# Fitting a two-helix minibinder to an HxlR-type protein

A proline set within a helix, with hydrophobic side chains around it, marks this site on the HTH hxlR-type domain-containing protein from Thermoprotei.

Target sequence: MKPVKLGDEIKLIVESKISNTLKGIEETLNVVLEKESITFEDLKNILEELESSFKILSQKWVLKILYSLLLKDSMSFNQIKKLLDVNSRTLALKLKELVKQGYVKRLVKQGPPLRTYYTLTVKGRNTALLSIPLLYFITLFED

The binder has 64 residues, forming two helices joined by a loop.

Starting binder sequence: SLIERHEKNVKDDEEFIEEVLEEDGKLSKEEKLLTVMIMIGLIAIYKISIKILKILEERSRRRQ

Every structure and binding effect described here is a computed prediction, not a measurement. Each design mutates the best binder so far, called the template, and is compared with it.

## The second helix and its flanking contacts

What happens on mutating isoleucine 40 to lysine? The design scores above the starting binder and becomes the template. Ile40, on the binder's second helix, rests against target Leu129, which lysine only grazes, while binder Leu34 gains contact with target Tyr136. A charged side chain may suit a partly exposed position, though the contacts do not establish why.

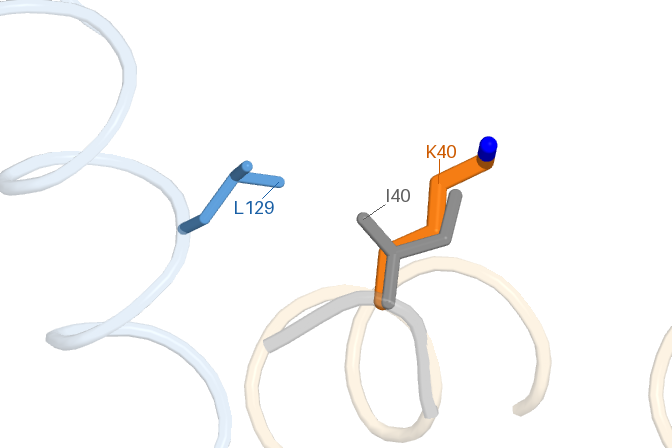
Isoleucine 40 to lysine beside target Leu129, with the old side chain gray, the new one orange and the target blue. Only one of the repeated predictions is pictured each time, with dashes for its possible hydrogen bonds; the description keeps to bonds found in a majority of the models.

How does arginine 5 to leucine fare together with leucine 27 to lysine? The pair scores about level with the template, which stays. The binder's first helix loses a salt bridge to target Glu27 at little apparent cost. In the loop, Lys27 still meets target Ile10, plausibly through its hydrocarbon stem.

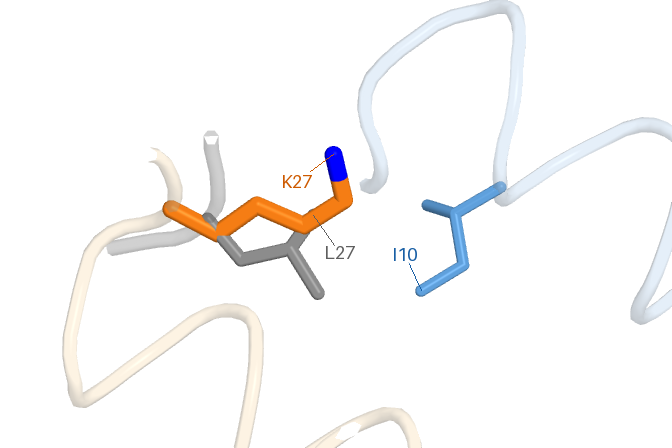
Leucine 27 to lysine next to target Ile10.

What does isoleucine 38 to histidine do? It scores below the template. Binder Ile38 sits among target Val14, Pro133 and Tyr136. Histidine trades the proline for target Ile132, and binder Glu31 and Leu34 lose their packing against target Leu6 and Tyr136, respectively. A flat, polar ring probably fits this hydrophobic patch less well than a branched aliphatic chain.

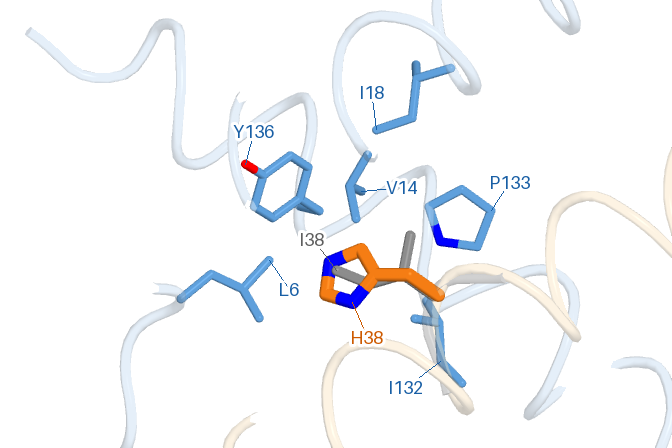
Isoleucine 38 to histidine among target Val14, Ile132, Pro133 and Tyr136.

What comes of phenylalanine 16 to leucine with leucine 27 to valine? The design scores much like the template and is not kept. On the first helix, Leu16 retains target Ile13 and Lys17 but gives up Ile10, which the loop's Val27 hardly reaches. Some coverage of target Ile10 appears dispensable.

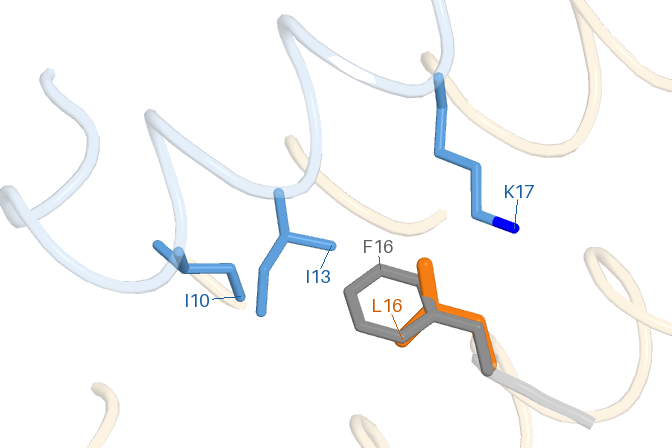
Phenylalanine 16 to leucine beside target Ile10, Ile13 and Lys17.

## Along the target helix from Lys17 to Val31

How does the binder respond to arginine 5 to lysine, histidine 6 to serine and leucine 53 to serine? This design scores below the template. Binder Lys5 preserves the salt bridge to target Glu27, but neither serine holds a contact. Position 6 loses target Gly24 and a hydrogen bond to Thr28, and position 53 loses target Thr28 and Val31. The shortened side chains are the likelier causes.

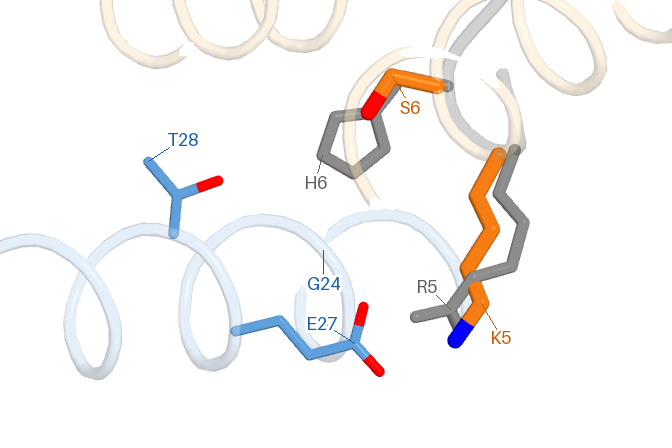
Arginine 5 to lysine and histidine 6 to serine near target Gly24, Glu27 and Thr28.

What about glutamate 30 to aspartate, leucine 33 to arginine and tyrosine 46 to phenylalanine? Together they score on a par with the template, so it stands. Binder Asp30 still meets target Val4, and Arg33 finds no lasting partner. Phe46 lies against target Thr21 without tyrosine's hydrogen bonds, suggesting that the hydroxyl is optional, although a new bond from binder Asn9 to target Asn20 may compensate.

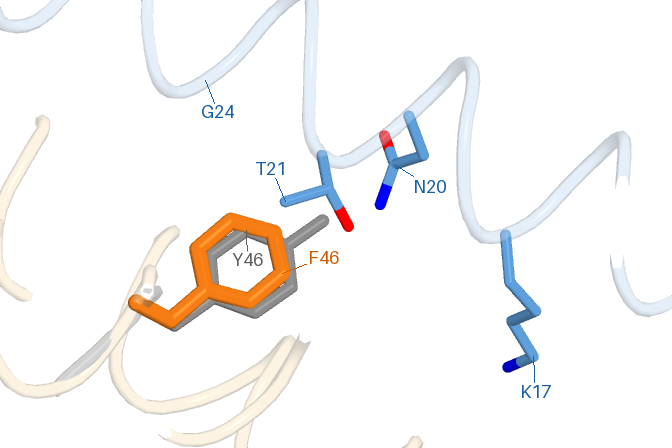
Tyrosine 46 to phenylalanine beside target Asn20 and Thr21.

What is the effect of glutamate 7 to glutamine? The design scores about the same, and the template is unchanged. Neither side chain engages the target from this first-helix position, which presumably explains why removing the charge matters little.

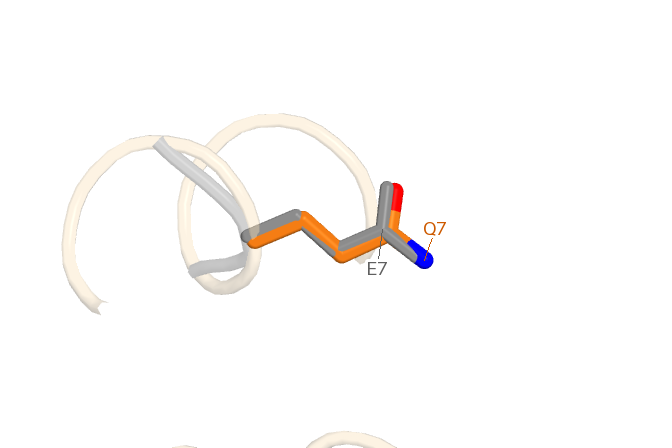
Glutamate 7 to glutamine, with no target residue near enough to draw.

How do aspartate 13 to tyrosine, glutamate 23 to aspartate and leucine 42 to glutamine combine? They score below the template. Binder Tyr13 replaces a salt bridge to target Lys17 with packing and hydrogen bonds, while loop position 23 stays off the interface. Gln42 puts a polar amide where leucine meets target Ile18 and Pro133. It bonds to target Thr21 as binder Tyr46 stops doing so. Burying that amide may cost more than its bonds repay.

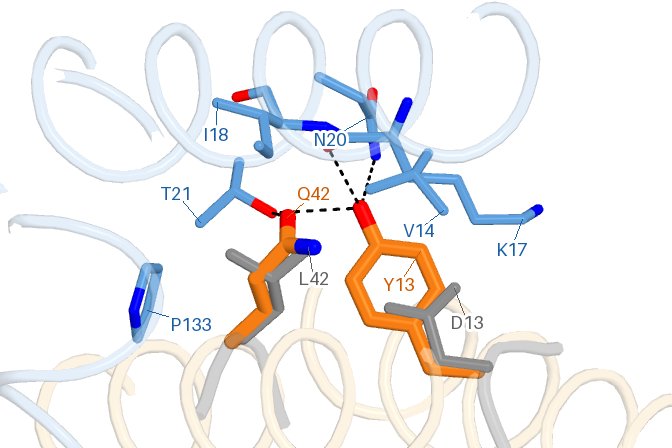
Leucine 42 to glutamine and aspartate 13 to tyrosine around target Lys17, Ile18, Thr21 and Pro133.

What follows from leucine 27 to phenylalanine and leucine 42 to phenylalanine? The result scores below the template. Both rings keep the leucines' target partners: Ile10 for position 27, and Lys17, Ile18, Thr21 and Pro133 for position 42. Packing on target Leu6 and Tyr136 thins elsewhere, so bulk may shift the fit, but the contacts offer no clear explanation.

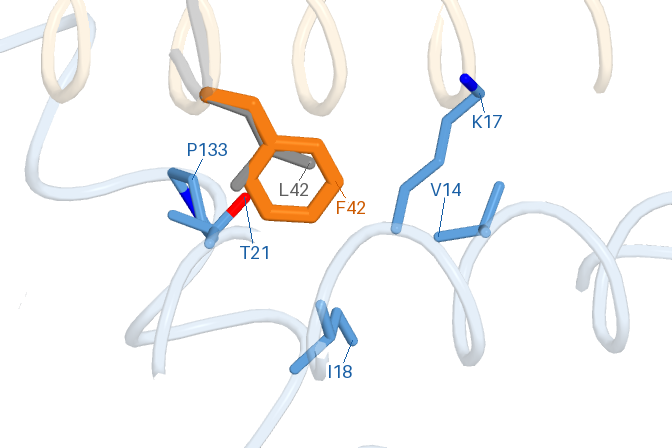
Leucine 42 to phenylalanine among target Lys17, Ile18, Thr21 and Pro133.

Where do tyrosine 46 to histidine, isoleucine 48 to methionine and leucine 53 to alanine leave the design? It scores below the template. Binder His46 retains a hydrogen bond to target Thr21, though not to its backbone, and Met48 still covers target Leu130. Ala53 cannot reach target Thr28 or Val31. Shortening binder Leu53 is again a suspect, without being isolated.

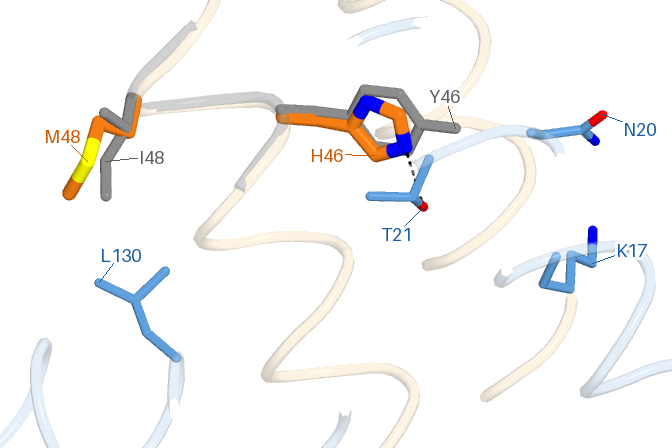
Tyrosine 46 to histidine and isoleucine 48 to methionine with target Thr21 and Leu130.

What happens when aspartate 13 to tyrosine accompanies alanine 44 to leucine? The design scores above the template, and both mutations carry forward. In place of the salt bridge, binder Tyr13 lies along target Lys17 and hydrogen bonds to its backbone and to target Asn20 and Thr21. Where alanine meets only target Leu129, leucine also reaches Asn126 and Leu130. Broader coverage probably helps, but either mutation could be responsible.

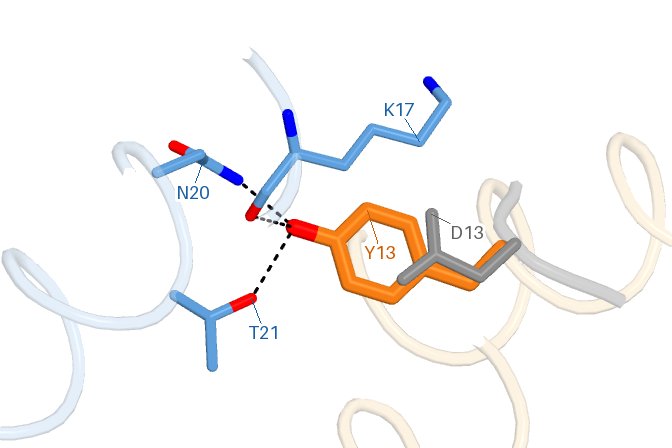
Aspartate 13 to tyrosine beside target Lys17, Asn20 and Thr21.

How does arginine 5 to isoleucine do with leucine 53 to glutamate? The pair scores below the new template. Position 5 loses its salt bridge to target Glu27. Binder Glu53 hydrogen bonds to target Thr28 but lets go of Val31, and binder His6 switches its bond from target Thr28 to Glu27. Since an earlier design tolerates losing the bridge, the charge at position 53 is the likelier problem.

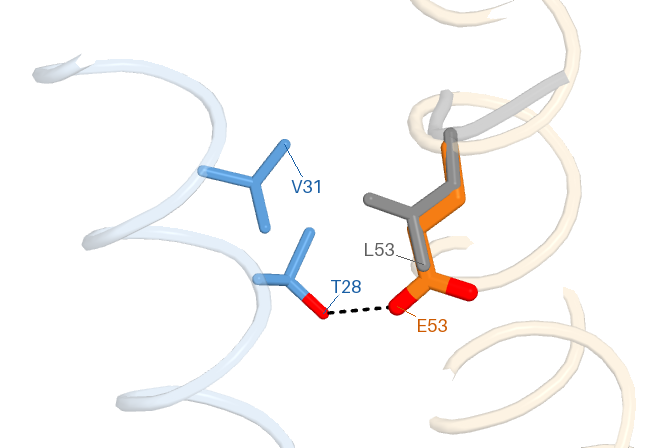
Leucine 53 to glutamate near target Thr28 and Val31.

## Around target Pro133 and the amino-terminal loop

What results from tyrosine 13 to arginine, isoleucine 38 to phenylalanine and serine 49 to threonine? This design scores far below the template. Binder Arg13 keeps tyrosine's partners except target Asn20, and Thr49 stays against target Thr28. Phe38 adds target Leu6 and Ile132 to isoleucine's neighbours. Those extra contacts may reflect crowding, consistent with the histidine ring at this position, though the other mutations could contribute.

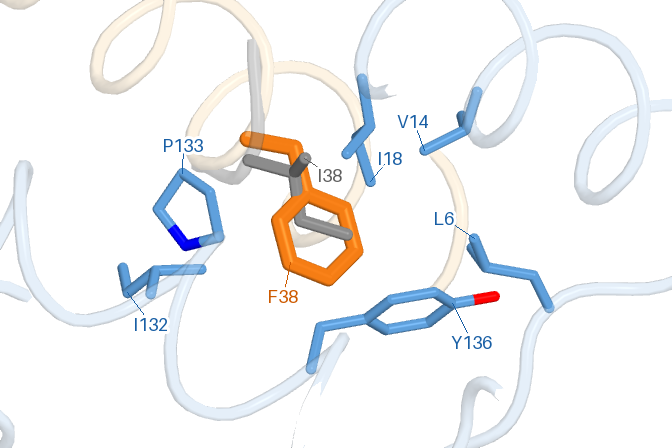
Isoleucine 38 to phenylalanine among target Leu6, Val14, Ile132, Pro133 and Tyr136.

And leucine 42 to alanine with tyrosine 46 to leucine? They score far below the template. Binder Ala42 loses target Lys17 and only skims Ile18, Thr21 and Pro133, probably leaving a hollow in the interface. Leu46 still touches target Thr21 but cannot make the hydrogen bonds that the template's tyrosine now forms with target Asn20. Binder Asn9 and Tyr13 lose their bonds to that asparagine too.

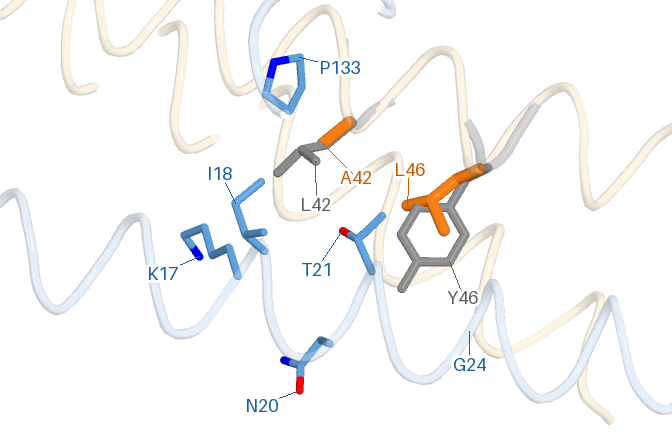
Leucine 42 to alanine and tyrosine 46 to leucine with target Ile18, Asn20, Thr21 and Pro133.

What do leucine 27 to phenylalanine, glycine 41 to alanine and leucine 42 to isoleucine produce? The combination scores far below the template. Binder Phe27 keeps target Ile10. Ala41 presses on target Leu129 and Pro133, which glycine merely brushes, while binder Ile42 loses the proline. The added methyl or the altered branching may hold the helices apart, which would fit the hydrogen bonds lost by binder Asn9 and Tyr13.

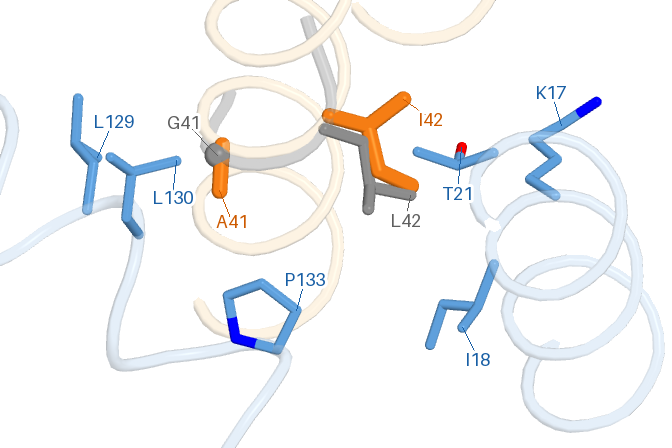
Leucine 42 to isoleucine and glycine 41 to alanine near target Ile18, Thr21, Leu129 and Pro133.

How does a design with leucine 2 to tyrosine, glutamate 31 to tyrosine and isoleucine 45 to asparagine compare? It scores far below the template. Binder Tyr2 adds target Val31, but position 31 loses target Leu6 and its hydrogen bond to the Gly7 backbone, and neighbouring contacts with that loop go too. Binder Asn45 keeps target Ile25 while dropping Thr21 and Leu130. Both the released loop and an amide in hydrophobic surroundings are plausible costs.

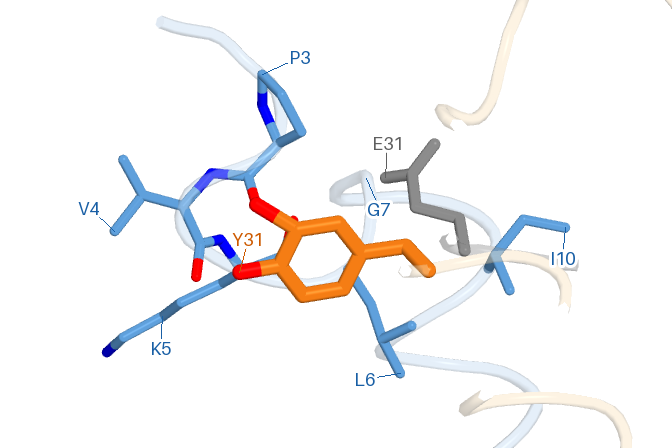
Glutamate 31 to tyrosine beside target Val4, Leu6 and Gly7.

## The surface at target Gly24, Ile25 and Thr28

What comes of glutamate 23 to aspartate, isoleucine 45 to valine and serine 49 to leucine? The design scores above the template and replaces it, carrying all three mutations. Position 23 remains out of contact, and binder Val45 keeps target Thr21 and Ile25 but not Leu130. Leu49 spans target Gly24, Ile25 and Thr28, where serine meets only the threonine. Glycine leaves room on a helix surface, and filling it is the likeliest source of the gain.

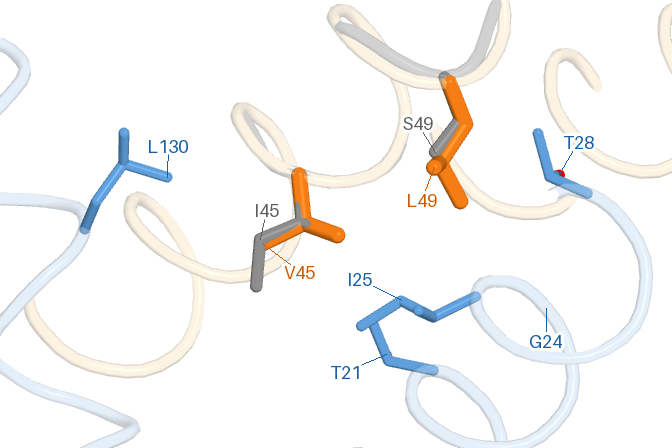
Isoleucine 45 to valine and serine 49 to leucine with target Thr21, Gly24, Ile25, Thr28 and Leu130.

How do leucine 49 to phenylalanine and leucine 56 to alanine fare? Together they score far below the template. Binder Phe49 keeps target Ile25 and Thr28 but misses Gly24. Farther along the helix, Ala56 loses target Val32 and scarcely reaches Glu36. A poorly seated ring, the lost packing or both could account for the drop.

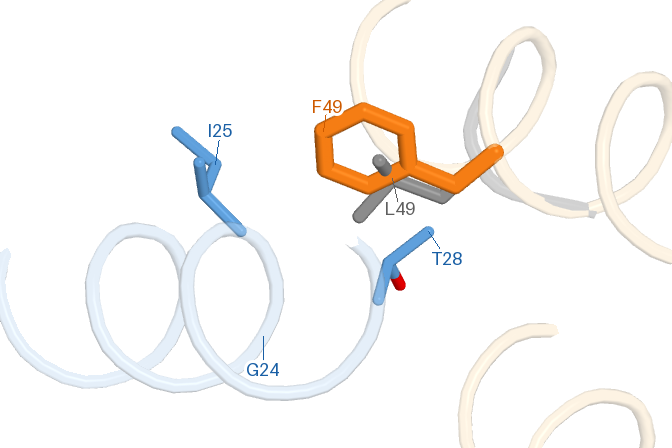
Leucine 49 to phenylalanine against target Gly24, Ile25 and Thr28.

What happens with leucine 2 to asparagine and leucine 49 to serine? The design scores far below the template. Binder Asn2 only grazes target Glu27, against which leucine rests. Ser49 hydrogen bonds to target Thr28 but gives up Gly24 and Ile25. The bond seems a poor substitute for hydrophobic coverage, although position 2 may share the blame.

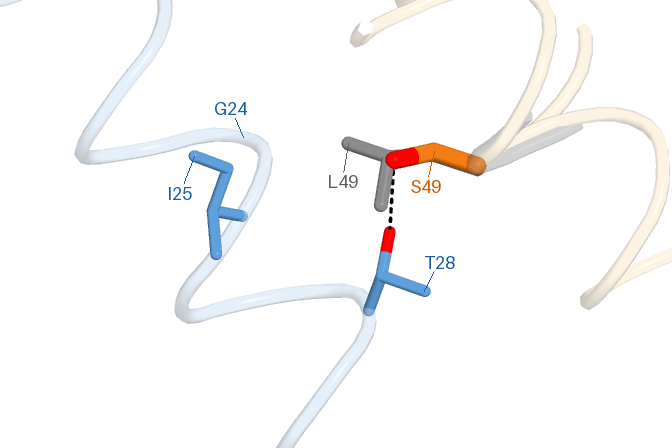
Leucine 49 to serine against target Gly24, Ile25 and Thr28.

## The whole interface

The best design overall is the template carrying aspartate 13 to tyrosine, glutamate 23 to aspartate, isoleucine 40 to lysine, alanine 44 to leucine, isoleucine 45 to valine and serine 49 to leucine. It scores far above the starting binder, and its interface is predicted with confidence.

Final binder sequence: SLIERHEKNVKDYEEFIEEVLEDDGKLSKEEKLLTVMIMKGLILVYKILIKILKILEERSRRRQ

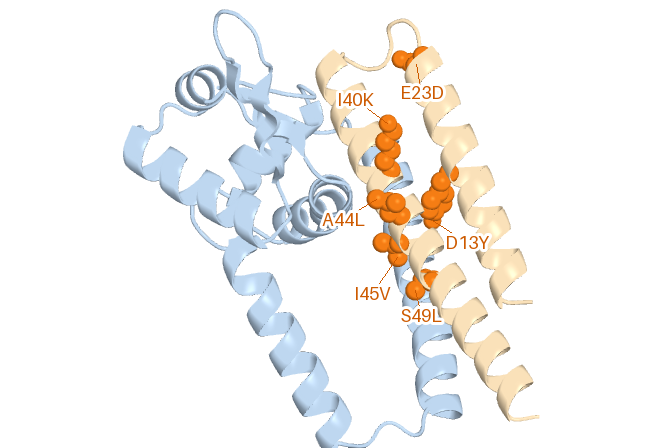
The final complex, with the target pale blue, the binder pale orange and side chains that differ from the start as orange spheres.

The predictions favor an aliphatic stripe along the binder's second helix. Ile38 and Leu42 fit around target Pro133, Leu49 covers target Gly24 and Ile25, and Leu53 and Leu56 reach target Val31 and Val32. Beside them, the favored binder has glycine at 41, leucine at 44, valine at 45 and lysine at 40. Its polar anchors include Tyr13 and Tyr46 near target Asn20 and Thr21, and Glu31 at the target's amino-terminal loop. Binder positions 5, 7, 16 and 27 appear more forgiving.

The predictions argue against rings at binder positions 38, 42 and 49, polar groups at 42 and 45, and small or polar replacements for the stripe's leucines. Only the preferences at 38 and 40 and the tolerance at 7 rest on single mutations, and the others are inferred from combinations. Across these designs, predicted binding seems to benefit from side chains that match the shape and polarity of their patch, more than from simply adding contacts or hydrogen bonds.